Reading changes in a nanobody against ribonuclease VapC

Target, ribonuclease VapC from Acidobacteriota: MTVERALSFVDTNVLVYAFDRSNSPKKQVAQRLMNELMEEDRLRVSTQVLQELFVTLTRKVSQRCSSEEALAVLEDLTAWPLMVVADAAIRSAVRLADQAELSFWDALVVVAAARSGAAVLYTEDLNDGQEILGVRISNPFAG

Starting nanobody, numbered sequentially rather than by an antibody scheme: QVQLVESGGGLVQPGRSLRLSCAASGYELIYGSQAWYRQAPGKQRELVASIRLFGVTNYADSVKGRFTISRDNGKNTVYLQMNSLKPEDTAVYYCNVDQGKYWGQGTQVTVSS

Predicted complex (target, then binder):
Amino acid sequence: MTVERALSFVDTNVLVYAFDRSNSPKKQVAQRLMNELMEEDRLRVSTQVLQELFVTLTRKVSQRCSSEEALAVLEDLTAWPLMVVADAAIRSAVRLADQAELSFWDALVVVAAARSGAAVLYTEDLNDGQEILGVRISNPFAG
Amino acid sequence: QVQLVESGGGLVQPGRSLRLSCAASGYELIYGSQAWYRQAPGKQRELVASIRLFGVTNYADSVKGRFTISRDNGKNTVYLQMNSLKPEDTAVYYCNVDQGKYWGQGTQVTVSS
Repeated sequence: MTVERALSFVDTNVLVYAFDRSNSPKKQVAQRLMNELMEEDRLRVSTQVLQELFVTLTRKVSQRCSSEEALAVLEDLTAWPLMVVADAAIRSAVRLADQAELSFWDALVVVAAARSGAAVLYTEDLNDGQEILGVRISNPFAG
Repeated sequence: QVQLVESGGGLVQPGRSLRLSCAASGYELIYGSQAWYRQAPGKQRELVASIRLFGVTNYADSVKGRFTISRDNGKNTVYLQMNSLKPEDTAVYYCNVDQGKYWGQGTQVTVSS
């Protein structure tokens, strides 16, 4: 039918907006997206996303949360399938980064999305509408 | 220093409604899951409703369609709207934060004619 029903991987930069302490439009979009994916059992994330989320929520955002609060977030997210980034995914990301002229970290997100079985990767950082490794890049804030 | 303050319990007639509130301090509810449990005399504490990250909800079969859990992150408060109350709903209701880590002291709900 549409890609909106597909297994979908959510990158850290989208997920962080769902925890924004203000009432921004991006927060609302991110929260609705996460709710939809979680309710329909379509959400995919990786260990890299969890690691980046922890650092971002505890250290980088203006209204930081405690480690206990961040851990509660991580524990809740792991109720959905978690793609564990291991050596094979890392090697694939090195090759992809060279082939597609991506940063290693962006390549690793794409590889993790593909290996998780996701058809869609929600992210701000890559070109909206592009397809990489059979995964369609979608910026949920575009428009 | 996490504190959970429950309110809204009381004595009501069957078929009426109550709204329970659980206000949290020392912990921002946006970062976790919350739940309402209940315990009737002589029975085990049972899950009534839960709300996870981003508003994903779950309900015990006995309350589906009658009870609604919700969260207001701006007020750092989780609610339980209880409609069409039955005598079987009589219990002490407990607010829970972070999957069993933090508990309120409970609020009594009694449904009796």

All structures here are computer models, and every effect on binding is predicted from them, not measured.

Mutant 1. Is Y31F, in CDR1, expected to keep, gain or lose binding? Result: Likely to lose binding, so the starting design remains the incumbent. Like Tyr31, phenylalanine rests against target Phe19, Cys65, Glu69 and Val73, and it adds Arg21. However, binder Glu28 now sits near target Glu69, a possible repulsion, and the missing hydroxyl may also matter.

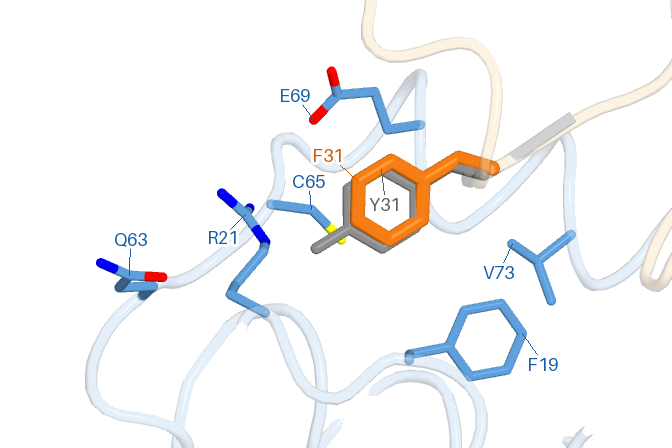
Y31F near target Phe19, Arg21, Cys65, Glu69 and Val73, with the old side chain gray, the new one orange and target residues blue. The close-ups each come from a single predicted structure, whose polar contacts are dashed; a bond that most other predictions lack is treated as absent in the text.

Mutant 2. Rate the predicted effect of R52G, in CDR2: helps, hurts or neutral? Result: Hurts. Arg52 forms a salt bridge with target Asp76, hydrogen-bonds to its backbone and leans on Trp80. Glycine has no side chain to replace these contacts, which probably explains the loss.

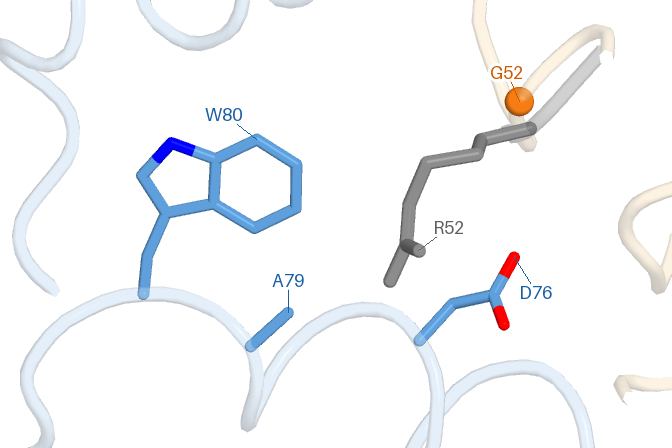
R52G beside target Asp76, Ala79 and Trp80.

Mutant 3. How does G55D, in CDR2, affect predicted binding strength? Result: It increases, and this mutant becomes the incumbent. Glycine and aspartate both only graze target Asn35 and Glu39. Binder Ile30 gains a contact with target Arg21, but the local contacts do not explain the improvement.

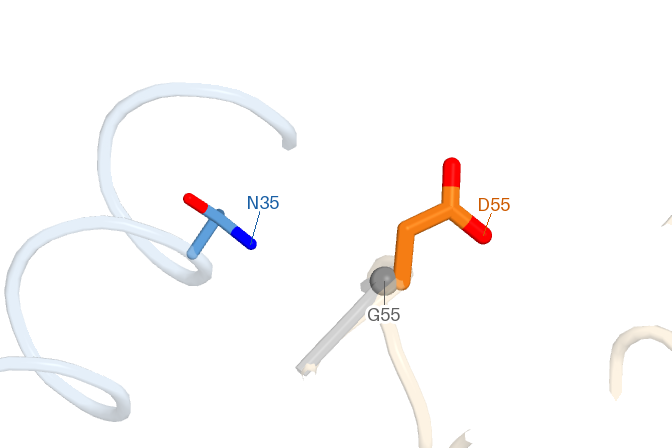
G55D beside target Asn35.

Mutant 4. Is D98Y with Y102L, both in CDR3, predicted to be better, worse or the same as the incumbent? Result: About the same, and neither change is kept. Tyr98 touches target Ala72 and removes a negative charge near Glu68 and Glu75. Leu102 gives up tyrosine's hydrogen bond and packing with target Glu68, and binder Lys101 loses its salt bridge there. Gain and loss may cancel.

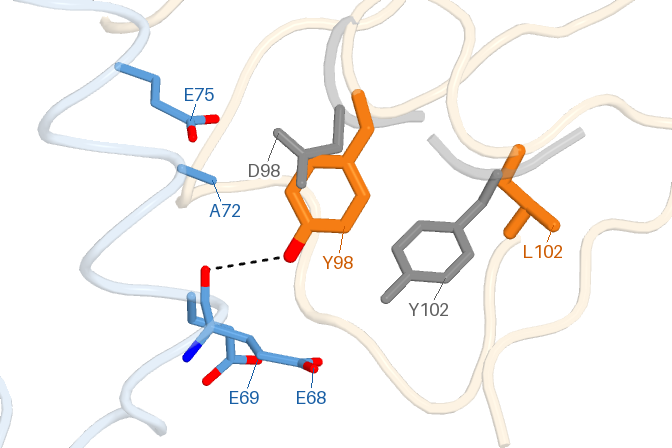
D98Y and Y102L with target Glu68, Glu69, Ala72 and Glu75.

Mutant 5. Should Y31L with Q99H, in CDR3, keep, gain or lose binding? Result: Likely to lose a great deal. Of Tyr31's partners, here including a hydrogen bond to target Arg21, leucine retains only Glu69. Binder Tyr27, Glu28 and Ile30 also shed contacts. His99 hydrogen-bonds to target Asp76, which glutamine only brushed, but this apparently cannot offset a loosened CDR1.

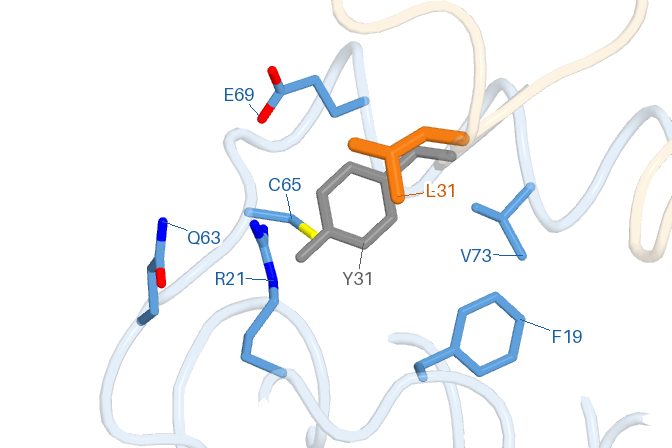
Y31L among target Phe19, Arg21, Cys65, Glu69 and Val73.

Mutant 6. Does D98N help, hurt or leave predicted binding alone? Result: It helps, and joins G55D in the incumbent. Asp98 holds a negative charge close to target Glu68 and Glu75, whereas asparagine is similar in size, neutral and only lightly in contact. Relief of repulsion plausibly outweighs two losses: binder Ile30's contact with target Arg21 and binder Tyr31's backbone hydrogen bond with target Val73.

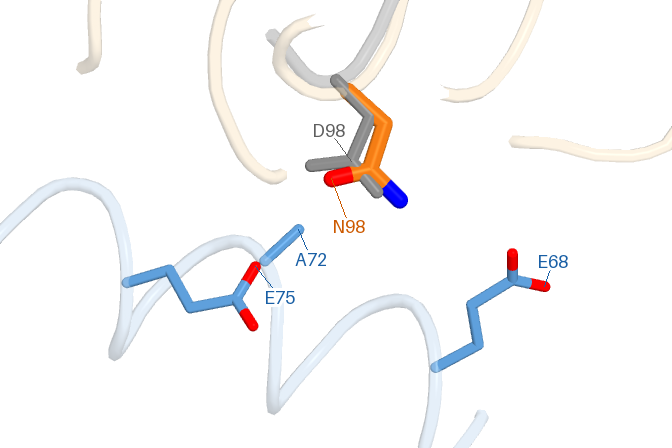
D98N near target Glu68, Ala72 and Glu75.

Mutant 7. What does Y31K with Y102L do to predicted binding strength? Result: It decreases sharply. Lys31 forms a salt bridge with target Glu69, but abandons Phe19, Cys65 and Val73 and brings positive charge near Arg21. Leu102 again loses target Glu68, while binder Lys101 switches from Glu68 to Glu75. Since Y102L was tolerated alongside D98Y, Y31K is the likelier cause, though it is not isolated.

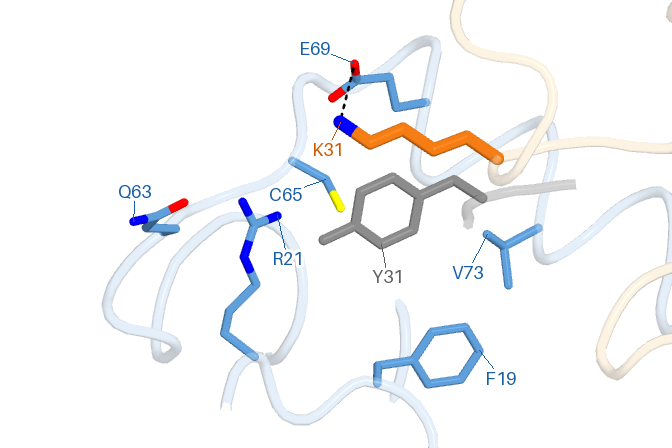
Y31K among target Phe19, Arg21, Cys65, Glu69 and Val73.

Mutant 8. Is Y31A with D55S expected to bind better, worse or the same as the incumbent? Result: Far worse. Alanine touches target Glu69 and makes a backbone hydrogen bond with Val73, but loses the ring's packing against Phe19, Cys65 and Val73. Ser55 skims target Asn35 and Glu39 as aspartate does. The lost ring probably matters most, although replacing the favorable Asp55 may contribute.

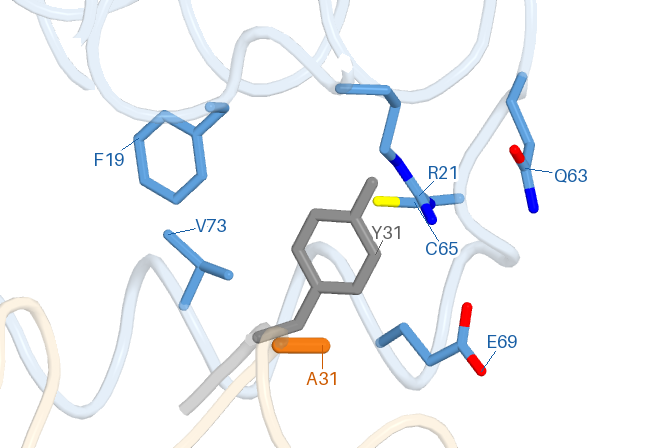
Y31A among target Phe19, Arg21, Cys65, Glu69 and Val73.

Mutant 9. Is Y27F, in CDR1, with Q99R likely to keep, gain or lose binding? Result: Likely to gain, and both changes enter the incumbent. Phe27 keeps tyrosine's contacts with target Glu68 and Glu69 and adds Ala72. Arg99 turns a glancing contact with target Asp76 into a salt bridge, and binder Tyr31 regains its backbone bond with target Val73. Both changes suit this acidic helix with its small nonpolar patches, but the credit cannot be divided.

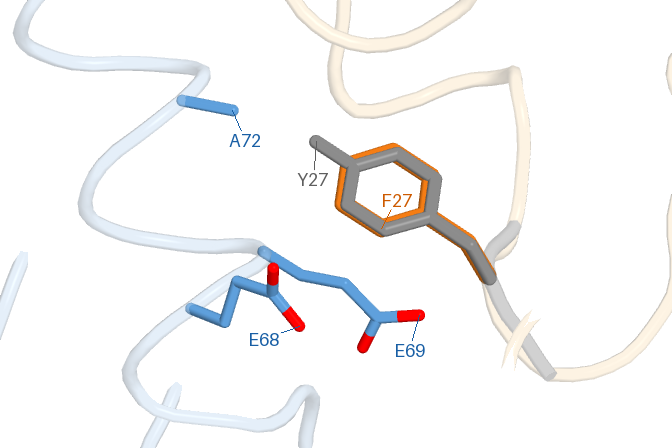
Y27F against target Glu68, Glu69 and Ala72.

Mutant 10. Rate F54N, in CDR2, for predicted binding: helps, hurts or neutral? Result: Hurts badly. Phe54 fills a mostly hydrophobic pocket formed by target Leu15, Ala18, Phe19, Met34, Asn35 and Met38, and its backbone hydrogen-bonds to Asn35. Small, polar asparagine reaches only Gln31 and Met34, and binder Arg52 loses its salt bridge with target Asp76. The ring appears to anchor the loop.

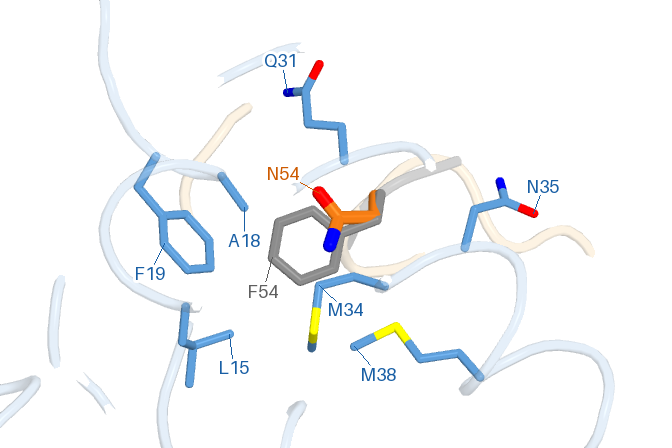
F54N with target Leu15, Ala18, Phe19, Gln31, Met34, Asn35 and Met38.

Mutant 11. Identify the impact of Y31F with V56S, in CDR2, on predicted binding strength. Result: It decreases. Phe31 behaves as before, with binder Glu28 again near target Glu69. Ser56 trades valine's packing against target Met38 and Glu39 for a hydrogen bond to Glu39, while binder Arg52 and Leu53 lose their polar bonds to target Asp76. Y31F is unfavorable alone, so the share due to V56S is uncertain.

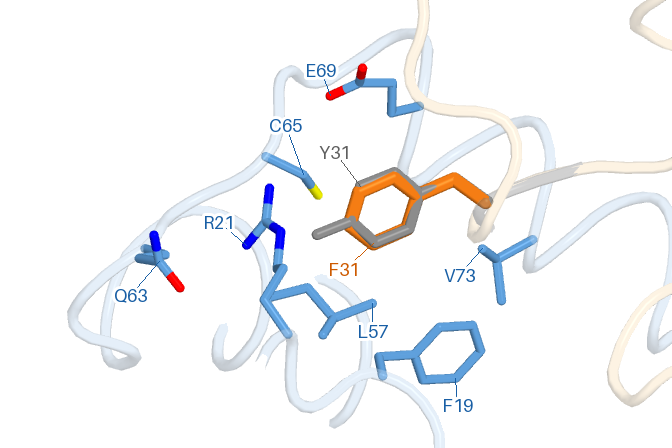
Y31F among target Phe19, Arg21, Cys65, Glu69 and Val73.

Mutant 12. Is L53Y, in CDR2, predicted to be better, worse or the same as the incumbent? Result: Far worse. Leu53 nestles among target Phe19, Val73, Asp76 and Leu77. Tyrosine adds hydrogen bonds to the backbone of Ala72 and Val73, but loses Leu77 and the backbone bond to Asp76. Binder Ser33 also loses its bond to target Asp76, and binder Phe54 slips off target Leu15, suggesting that the ring is too bulky.

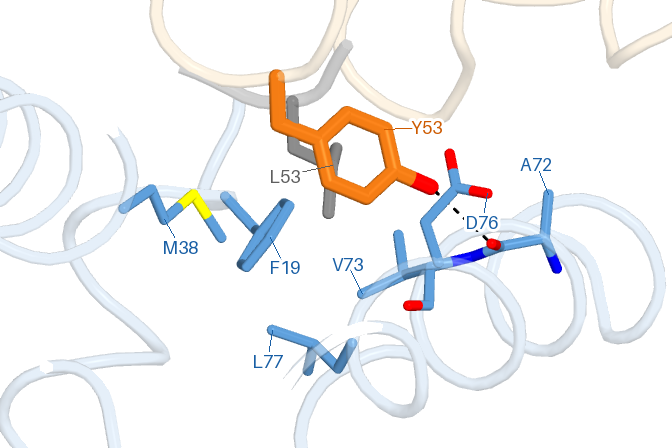
L53Y among target Phe19, Met38, Ala72, Val73, Asp76 and Leu77.

Mutant 13. Would you expect Y31E with R52K to keep, gain or lose binding? Result: Likely to lose heavily. The model cannot place this mutant reliably, so its contacts are unknown. Glutamate would put negative charge where Tyr31 meets target Phe19 and Glu69, and lysine might not reproduce Arg52's salt bridge with target Asp76, but both explanations are conjecture.

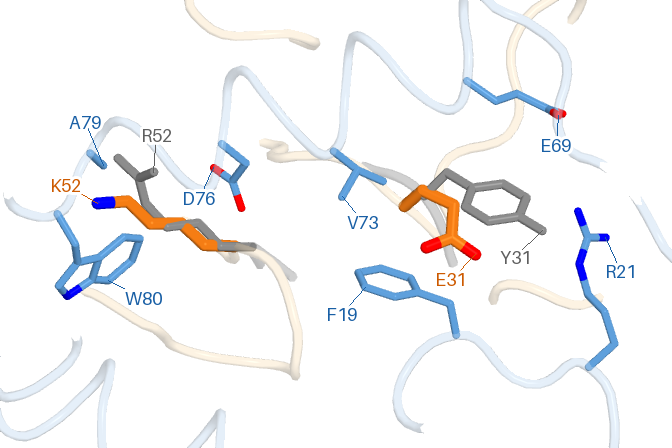
Y31E and R52K with target Phe19, Arg21, Glu69, Val73, Asp76 and Trp80.

Mutant 14. Is Y31F with R52E predicted to help, hurt or be neutral? Result: Hurts. Phe31 retains the ring contacts but loses the backbone bond with target Val73, and binder Glu28 again approaches target Glu69. Glu52 cannot form a salt bridge with target Asp76 and merely brushes Trp80, while binder Leu53 loses its backbone bond to that aspartate. Either change could contribute.

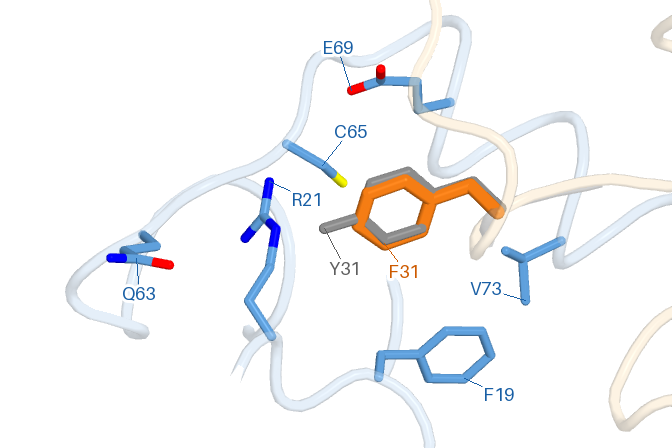
Y31F among target Phe19, Arg21, Cys65, Glu69 and Val73.

Mutant 15. How does Y31L alone affect predicted binding strength? Result: It decreases sharply. Leucine here keeps tyrosine's contacts with target Phe19, Cys65, Glu69 and Val73, including the backbone bond, so lost partners do not explain the drop. Since phenylalanine costs less, a broad, flat ring may fit this surface better than a branched chain.

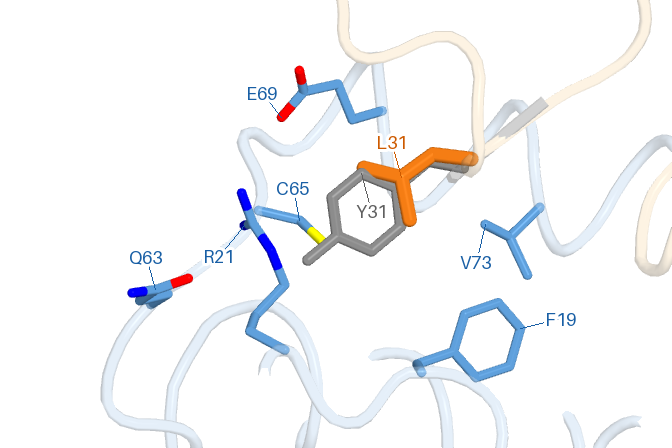
Y31L among target Phe19, Arg21, Cys65, Glu69 and Val73.

The best design is mutant 9, which carries Y27F, G55D, D98N and Q99R and is predicted to bind far better than the start, with a confidently modelled interface.

Final nanobody: QVQLVESGGGLVQPGRSLRLSCAASGFELIYGSQAWYRQAPGKQRELVASIRLFDVTNYADSVKGRFTISRDNGKNTVYLQMNSLKPEDTAVYYCNVNRGKYWGQGTQVTVSS

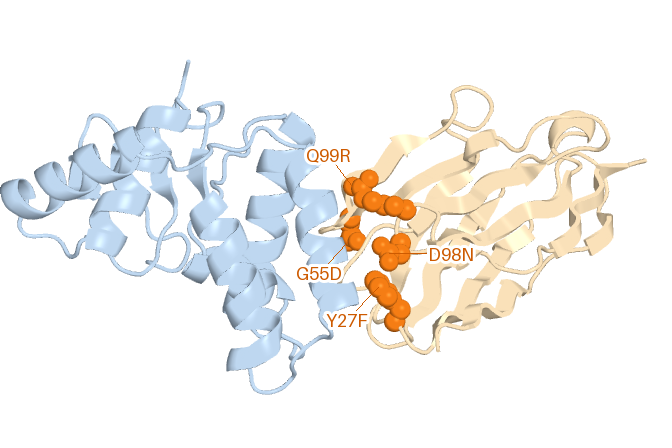
The final complex, with the target pale blue, the binder pale orange and side chains that differ from the start as orange spheres.

The predictions favor a binder that covers the nonpolar surface around target Phe19 with three well-fitted side chains: tyrosine at 31, leucine at 53 and phenylalanine at 54. Every mutant that replaces one of them fares worse. At 31, phenylalanine is the least costly substitute, while aliphatic or charged residues accompany large losses.

Along the target's acidic helix, the predictions favor positive or neutral partners. Arg52 and Arg99 pair with target Asp76, Lys101 and Tyr102 engage target Glu68, and neutral Asn98 is preferred to aspartate. Phe27 is supported only together with Arg99, and Asp55 helps for reasons the contacts leave unclear. Avoid negative charge at 52 or 98, a bulky ring at 53 and a small polar residue at 54, and do not count on a new hydrogen bond or salt bridge to repay lost hydrophobic packing.